Side-chain replacements in an antibody against a bacterial single-stranded DNA-binding protein

The target is the single-stranded DNA-binding protein from Bacilli: MINRFIGVGRLTKDPEFRTTPNGVSVTTFTIAVNRTFTNAQGEREADFINCVTFRKQADNVNKFLTKGSLAGVEGRVQTRSYENNEGRRIFVTEVVCDSVQFLDTKNNNGNNNRQQTEQTQQENPFDNGNDFPDLPF

The starting antibody Fv, numbered sequentially along each chain, is: VH: EVQLQESGPSLVKPSQTLSLTCSVTGDSVSSDLWNWIRKFPGNKLEYMGYIDKRGITSYNPSLESRISITRDTSKNQYYLQLNSVTTEDTATYFCARVNVEKNDDYWGQGTTLTVSS VL: QAVVTQESALTTSPGETVTLTCRSSTGFDPVRDDINWVQEKPDHLFTGLIGGTSNRYPGVPARFSGSLIGDKAALTITGAQTEDEAIYFCALDTEYNKVFGGGTKLTVL

Predicted structure:
């Protein structure tokens, strides 16, 4: 059966990294995906999409994305539950990512641009062709 | 080249705390994650938990209320503590380094611990 | 709560191909799950054979292979040898926990 999520949004906080018992990297994060419409108060609400990544992709998300980063996510939706420390059953819906694309040239913050502008009447060290190791586009 | 060796008492009384040490050679305990696994009589293996390179632990939910895993980077050792033991905790205890991305699957030789009055 | 099931015992002869199987009550998710195989010989000598479902570790004889067959993970020994007599455990590694099967005692006559 068809099960696919495709979305673009900004991370709501820094990614959370962990490893499995076998040392497999796992990174989780949440993106805020703006709706295409506004509510009765004229506000554009967002959907918050929980995402999980594994192995090399998990390493890359953990290393290179931070709160506010713009990411494109493609994967499948999966549901699960667990019991928290208070004994309450928690249900989670998440996207198991096949692809995470780093879409934000604005990950370069303005402070660095100010320093580089003063130094770099020459090429900015933000020349990002070299700053993104091994990530798929 | 990574070698792991368990040590500790072979007998513990019910309701006491089980404490075991894993001594690591060939690598730093701060550079990877390190596991505890036990084997019950009758060949049943149970995963107990790990401590990773940042000192963050994760435990089997069935043991979470009783287990603690810690480390001492200066001695290159990590430790298992299991509180409030019963005779059902009688097992052979193994420390292990498992990291599939490094093709590592090294186990200690195990230490048998009996819980008995 | 995953339950991981293996054959309790299998018998083979030197030179024969034998396949050990491993099944999880929750199935195997190829993205989230990782299947490992370990061999136990006397006295408590554990040797990792396969990680990542099919990745044979360095130094493990080429006669050992791991795969998925239908809804089961499989460890295949092509041309079994008498030294392969051992107990073989599969383990399901999930995001938060690891669950071992009951182990398969392989006898090589």
């Amino acid at each position: 059966m068809i099960n696919r999520f495709i979305g673009v949004g900004r991370l709501t906080k820094d990614p959370e990294f962990r490893t499995t018992p076998n040392g497999v990297s796992v990174t989780t994060f949440t993106i805020a995906v703006n709706r295409t419409f506004t509510n009765a108060q004229g506000e554009r609400e967002a959907d918050f999409i929980n995402c999980v990544t594994f192995r090399k992709q998990a390493d890359n998300v953990n290393k290179f994305l931070t709160k506010g980063s713009l990411a494109g996510v493609e994967g499948r939706v999966q549901t699960r539950s667990y019991e928290n420390n208070e004994g309450r059953r928690i249900f989670v819906t998440e996207v198991v990512c096949d692809s995470v694309q780093f879409l934000d040239t604005k990950n370069n913050n303005g402070n660095n641009n100010r320093q580089q502008t003063e130094q770099t009447q020459q090429e900015n060290p933000f020349d990002n062709g070299n700053d993104f190791p091994d990530l798929p586009f | 080249e990574v070698q792991l060796q368990e040590s500790g008492p072979s007998l513990v009384k019910p309701s006491q705390t089980l404490s075991l040490t894993c001594s690591v050679t060939g690598d730093s305990v701060s550079s990877d994650l390190w596991n505890w696994i036990r084997k019950f009589p009758g060949n049943k293996l149970e995963y107990m938990g790990y401590i990773d390179k940042r000192g963050i632990t994760s435990y089997n939910p069935s043991l979470e209320s009783r287990i603690s895993i810690t480390r001492d980077t200066s001695k290159n050792q990590y430790y298992l503590q299991l509180n409030s033991v019963t005779t059902e905790d009688t097992a052979t205890y193994f420390c292990a380094r498992v990291n599939v991305e490094k093709n590592d699957d090294y186990w200690g030789q195990g230490t048998t611990l009996t819980v008995s009055s | 709560q995953a339950v991981v099931t293996q054959e309790s015992a299998l018998t083979t002869s030197p030179g024969e191909t034998v396949t050990l199987t491993c099944r999880s009550s929750t199935g195997f998710d190829p993205v989230r799950d990782d299947i490992n195989w370990v061999q136990e010989k006397p006295d408590h000598l554990f040797t990792g054979l396969i990680g990542g479902t099919s990745n044979r570790y360095p130094g493990v004889p080429a006669r050992f292979s791991g795969s998925l067959i239908g809804d089961k993970a499989a460890l295949t020994i092509t041309g079994a040898q008498t030294e392969d007599e051992a107990i073989y455990f599969c383990a399901l590694d999930t995001e938060y926990n690891k669950v071992f099967g009951g182990g398969t005692k392989l006898t090589v006559l």

All structures and changes in binding here are predictions, not measurements.

1. The first trial makes four light-chain replacements: R to E at position 32, T to P at 94, Y to A at 96 and K to R at 98. In the starting template, light R32 forms a salt bridge with target E94 and packs against F54 and V96. Light T94 grazes target T20 and P21, light Y96 lies against target R18, and light K98 meets target P21 and N22. The set probably impairs binding severely. No reliable complex emerges, though placing an acid opposite target E94 is a plausible cause.

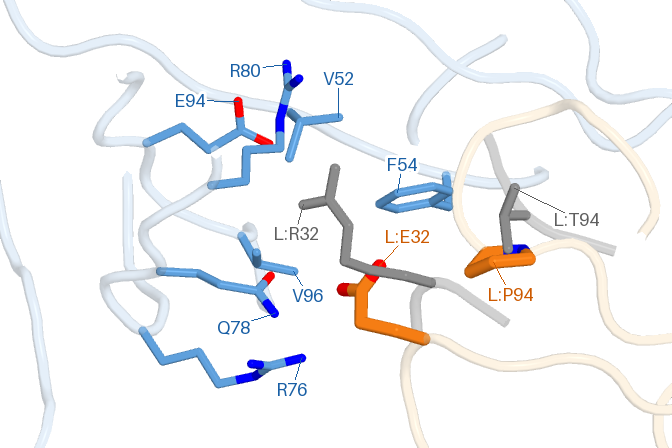
Light R to E at 32 and T to P at 94, overlaid on the template's pose near target F54, Q78 and E94, with old side chains gray, new ones orange and target residues blue. Only one of the repeated predictions is pictured each time, with dashes for its possible hydrogen bonds; the text goes by what most predictions agree on, which may be fewer bonds.

2. Next come heavy N to K at position 99 and V to Y at 100, with light D to E at 29 and E to Y at 95. Heavy N99 and V100 sit by target N22, light D29 pairs with target R76, and light E95 contacts target R18 and V26. With these replacements, the antibody is predicted to bind much worse. Its placement is uncertain; all the new side chains are larger, so crowding is possible.

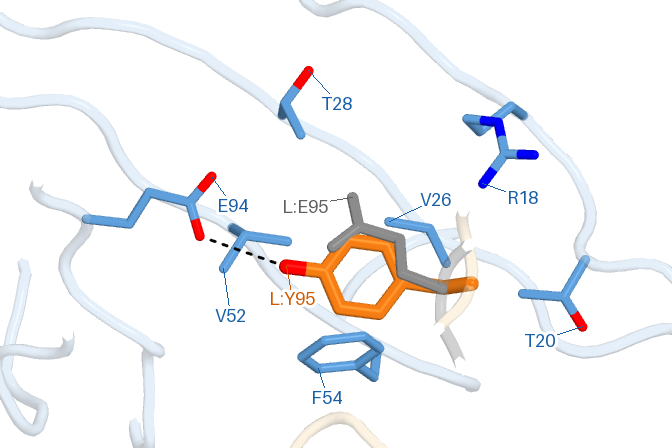
Light E to Y at 95, with target R18, T20, V26 and F54.

3. Heavy N to G at position 99 removes a CDR-H3 side chain that only brushes target N22 and G23. Against the template, this variant loses on predicted affinity. Heavy G99 makes no lasting contact, and heavy L33 and light D93 stop packing against target P21. Glycine may loosen the loop and unsettle its neighbors.

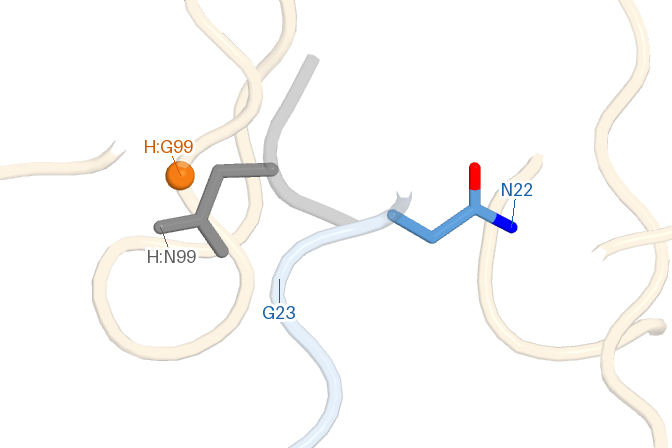
Heavy N to G at 99, beside target N22 and G23.

4. Heavy I to R at position 56 changes a CDR-H2 residue with no consistent target contact. Predicted affinity is improved. Heavy R56 hydrogen-bonds to the backbone of target F17, and packing grows around target T19, T20 and V24. Arginine's reach and hydrogen-bond donors probably supply what isoleucine cannot. This variant becomes the template.

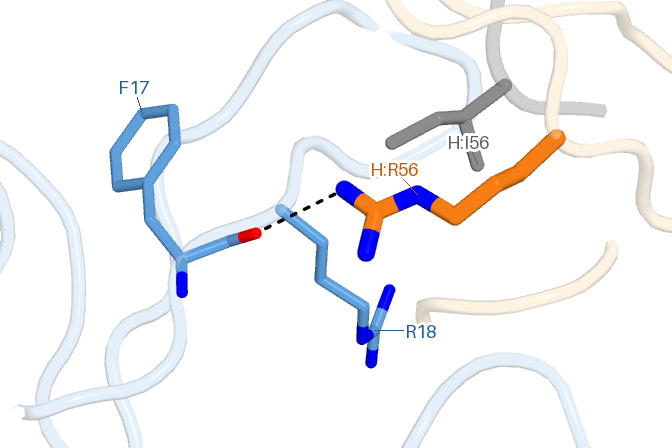
Heavy I to R at 56, with target F17 and R18.

5. Light E to I at position 95 alters a CDR-L3 residue that now binds target R18 through a salt bridge and a backbone hydrogen bond. Adding this replacement should make binding much weaker. Light I95 packs against target V26 and F54, but both links to R18 vanish, as does the pairing of light D29 with target R76. Hydrophobic contact seems a poor exchange for these polar anchors.

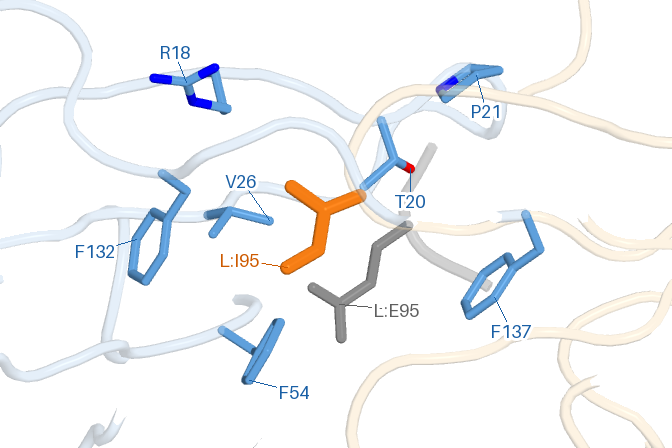
Light E to I at 95, among target R18, V26 and F54.

6. This trial combines heavy L to S at position 33, V to Y at 98 and N to H at 99 with light N to Y at 36. Heavy L33 covers target T19 and P21, heavy V98 rests on target N22, and the two asparagines graze that loop. The combination probably weakens binding greatly. Heavy S33 and H99 gain hydrogen bonds, but heavy R56 loses target F17 and light D29 loses target R76. Bulkier residues around the loop may displace these outer contacts.

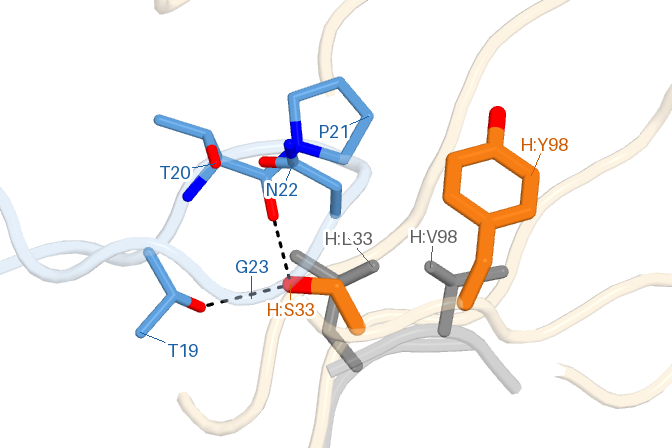
Heavy L to S at 33 and V to Y at 98, along target T19 to G23.

7. Four heavy-chain replacements follow: R back to I at position 56, V to T at 100, E to Y at 101 and D to N at 105. Heavy R56, V100 and E101 hydrogen-bond to target F17, N22 and S25, respectively, while heavy D105 has no stable contact. If these are made, the model expects worse binding. Heavy T100 keeps the backbone link, but heavy Y101 trades hydrogen bonds for packing, and heavy I56 lets go. Undoing trial 4 probably contributes, although heavy R54 now reaches target F17.

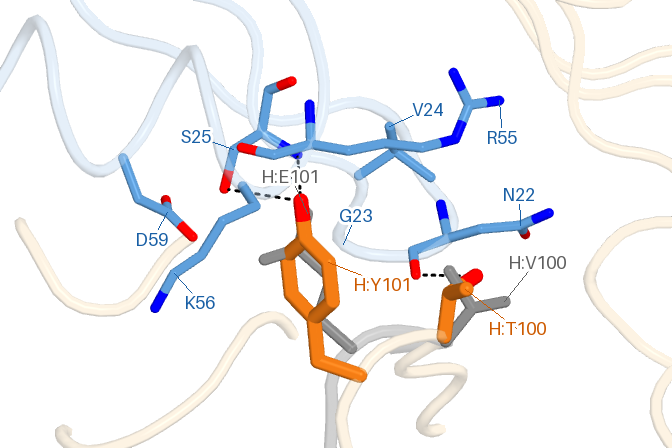
Heavy E to Y at 101 and V to T at 100, near target N22, V24, S25 and R55.

8. Heavy E to F at position 101 accompanies light D to F at 34, E to T at 95 and N to S at 97. The three acids make polar contacts with target S25, N22 and R18, respectively, and light N97 skims target P21. The variant falls far behind the template on predicted affinity. Its binding geometry is unresolved, but removing so many polar partners together may explain the drop.

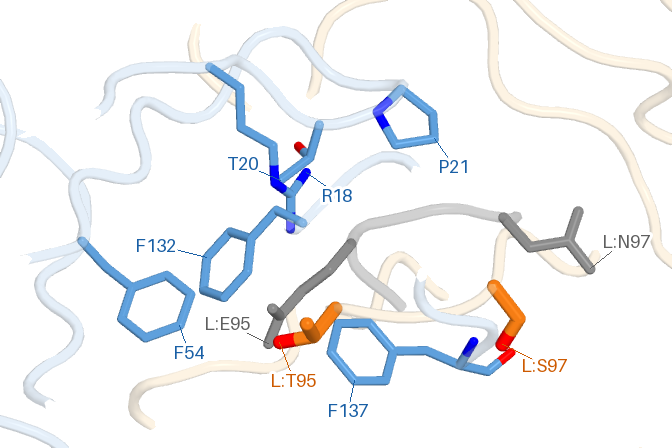
Light E to T at 95 and N to S at 97, overlaid on the template's pose near target R18, T20 and P21.

9. The replacements are heavy Y to F at position 50 and V to F at 100, plus light D to E at 29 and K to D at 98. Heavy Y50 hydrogen-bonds to the target T19 backbone, heavy V100 and light K98 to target N22, and light D29 pairs with target R76. Predicted affinity is badly compromised. Light E29 keeps its salt bridge, but the other three positions lose their hydrogen bonds, and light D34 also releases target N22. The weakened hold on that loop is a likely cause.

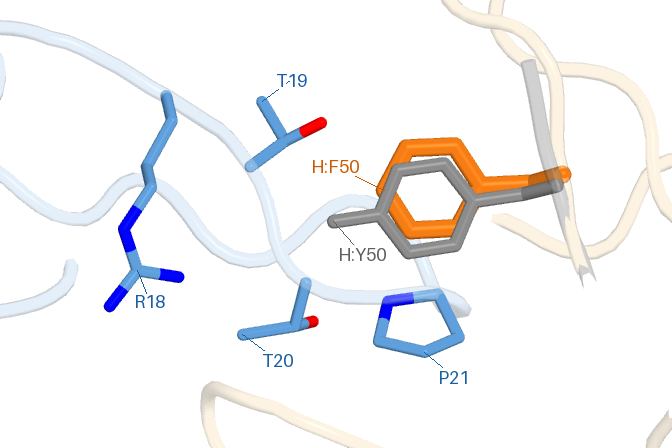
Heavy Y to F at 50, beside target T19, T20 and P21.

10. Light R to Q at position 32 neutralizes the CDR-L1 residue that contacts target F54, Q78 and E94. This replacement should make binding weaker. Light Q32 retains F54 and Q78 on the target but cannot form the salt bridge with E94. The positive charge therefore seems useful, despite target R80 nearby.

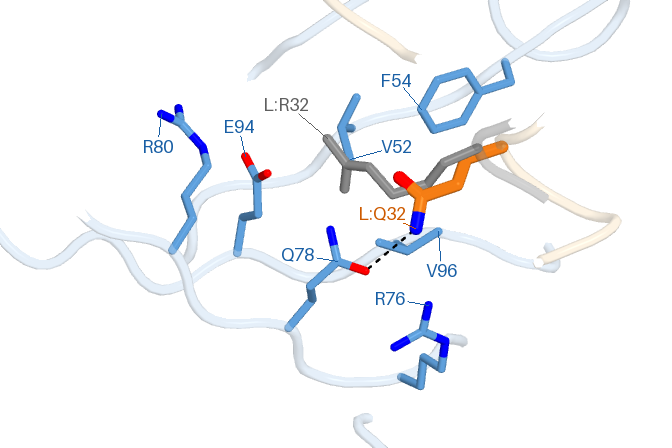
Light R to Q at 32, with target F54, Q78, R80 and E94.

11. Heavy N to S at position 35 and V to D at 100 join light D to F at 34 and E to S at 95. Heavy N35 brushes target P21, heavy V100 and light D34 hydrogen-bond to target N22, and light E95 pairs with target R18. Together they probably impair binding. Heavy D100 adds a bond to target N22, and light F34 packs against target V24, F54 and R55. These gains apparently fail to offset losing the R18 salt bridge, light D34's hydrogen bond and light-chain backbone bonds to R55.

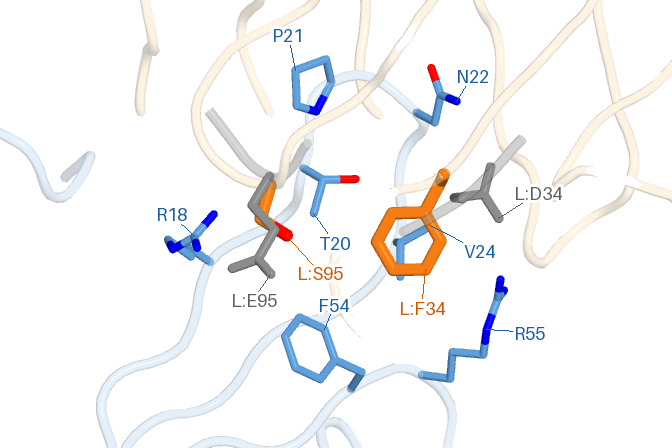
Light E to S at 95 and D to F at 34, near target R18, N22, V24 and F54.

12. This trial tests heavy Y to E at position 50 and V to F at 98, with light D to E at 29 and E to W at 95. The old residues contact target P21, N22, R76 and R18, respectively. If all four are made, binding is expected to be far worse. The prediction settles on no dependable arrangement. Lost aromatic packing on target P21 and lost charge pairing with R18 are both candidates.

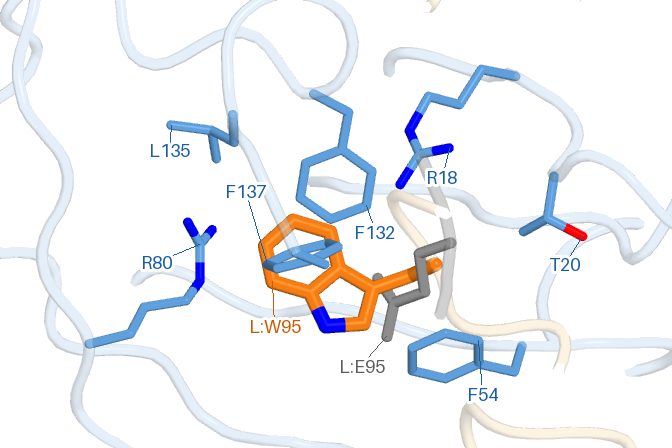
Light E to W at 95, overlaid on the template's pose near target R18, T20 and F54.

13. Heavy L to I at position 33 and E to Y at 101 come with light D to F at 93 and T to I at 94. Heavy L33 packs against target T19 and P21, heavy E101 bonds to target S25, light D93 bonds to target T20 and N22, and light T94 grazes target F137. The variant loses heavily to the template on computed affinity. Heavy I33 preserves its packing, but both new rings give up hydrogen bonds, and light E95 no longer bonds to target R18. These polar losses probably matter most.

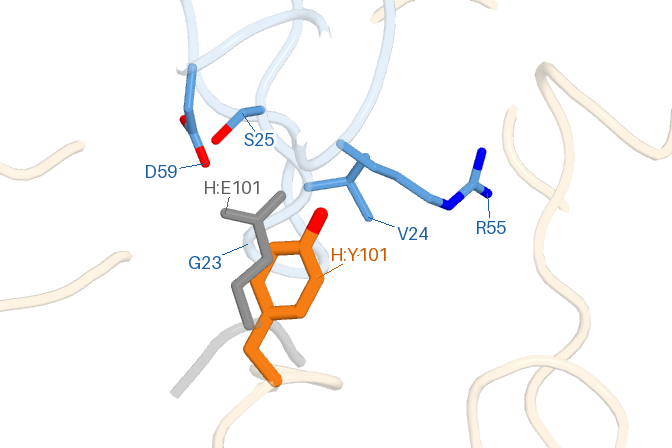
Heavy E to Y at 101, beside target G23, V24 and S25.

14. Light P to Y at position 30 changes a CDR-L1 residue in only glancing contact with target R55. Predicted affinity is compromised. Tyrosine makes the same marginal contact, while packing elsewhere on target T19 and T20 is lost. Local contacts do not explain this; proline may help shape the loop.

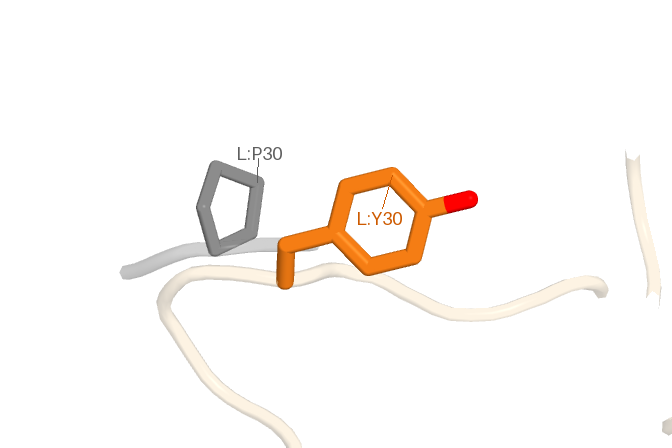
Light P to Y at 30, with no target residue near enough to draw.

15. Heavy K to Q at position 53 and V to P at 98 are combined with light Y to F at 96 and K to M at 98. Heavy K53 has no persistent contact, and heavy V98 rests on target N22. Light Y96 bonds to target R18 and packs against L135 and F137, while light K98 meets target P21 and N22. Adding this set should make binding tighter. Heavy Q53 hydrogen-bonds to target T19, heavy P98 and light M98 pack against the target loop, and light F96 stays on target R18. Heavy N35 gains a bond to the target P21 backbone, although heavy Y50, light F96 and light M98 lose hydrogen bonds. A snugger fit around the loop may be responsible, but no single replacement can be credited. All four enter the template.

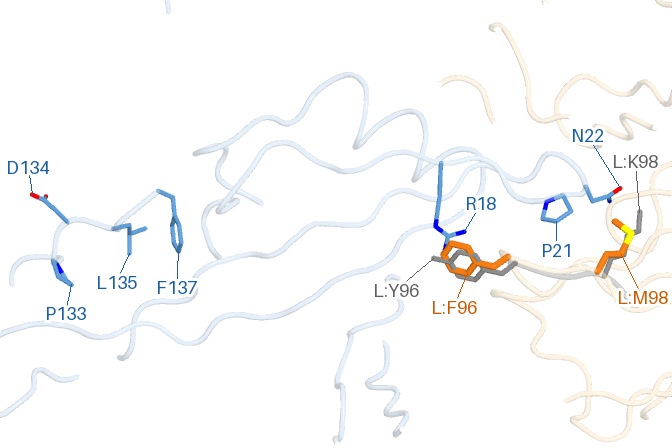
Light Y to F at 96 and K to M at 98, with target R18, P21 and N22.

16. Heavy V to R at position 100 and E to Y at 101 accompany light V to D at 31 and R to Y at 32. The heavy pair bonds to target N22 and S25, light V31 packs against target F54 and V96, and light R32 pairs with target E94. These replacements probably damage binding severely. No trustworthy complex is obtained. An acid on a hydrophobic patch and the missing salt bridge could both contribute.

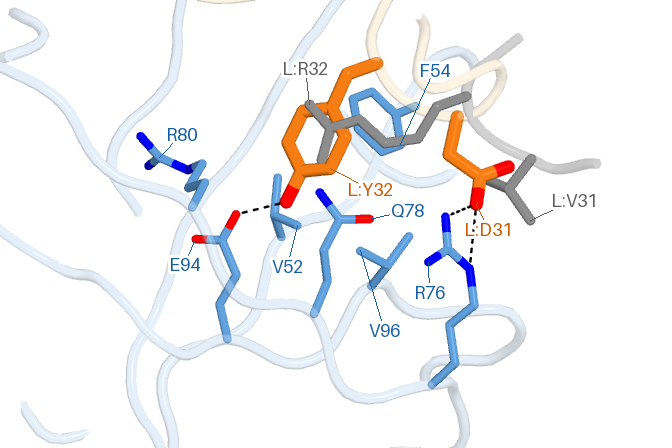
Light R to Y at 32 and V to D at 31, near target F54, E94 and V96.

The best design is the template from trial 15, carrying heavy R56, Q53 and P98 with light F96 and M98: VH: EVQLQESGPSLVKPSQTLSLTCSVTGDSVSSDLWNWIRKFPGNKLEYMGYIDQRGRTSYNPSLESRISITRDTSKNQYYLQLNSVTTEDTATYFCARPNVEKNDDYWGQGTTLTVSS VL: QAVVTQESALTTSPGETVTLTCRSSTGFDPVRDDINWVQEKPDHLFTGLIGGTSNRYPGVPARFSGSLIGDKAALTITGAQTEDEAIYFCALDTEFNMVFGGGTKLTVL

It is predicted to bind far better than the starting antibody, with moderate confidence in the modelled interface.

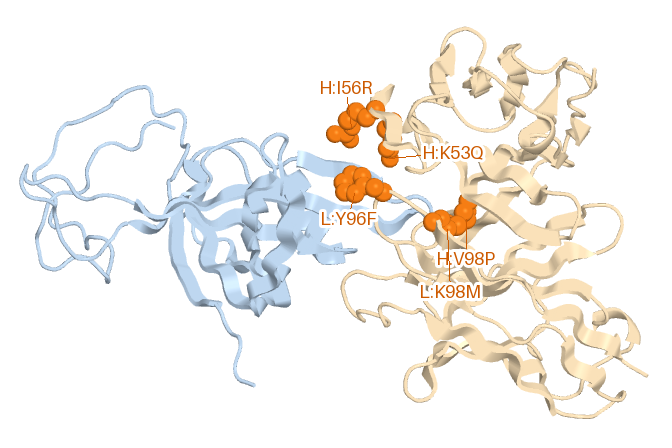
The final complex, with the target pale blue, the antibody pale orange and side chains that differ from the start as orange spheres.

The predictions favor a close fit around the target's P21–G23 loop. Heavy L33, Y47, Y50 and P98 and light M98 provide aliphatic and aromatic packing. Small polar side chains at heavy N35 and light D34, N36 and D93 supply hydrogen bonds, as does the heavy V100 backbone. On the flanking strands, the favored hydrogen-bond partners are heavy R56 for target F17, heavy Q53 for target T19 and heavy E101 for target S25.

They also favor complementary charges: light E95 opposite target R18, light R32 opposite target E94 and light D29 opposite target R76, with hydrophobic light V31 on target F54 and V96. They disfavor neutralizing light 32 or 95, and replacing heavy N99 with glycine or light P30 with tyrosine, however slight those two residues' contacts. Exchanging polar anchors for aromatic bulk also fares poorly in the predictions, though that evidence comes from combined replacements.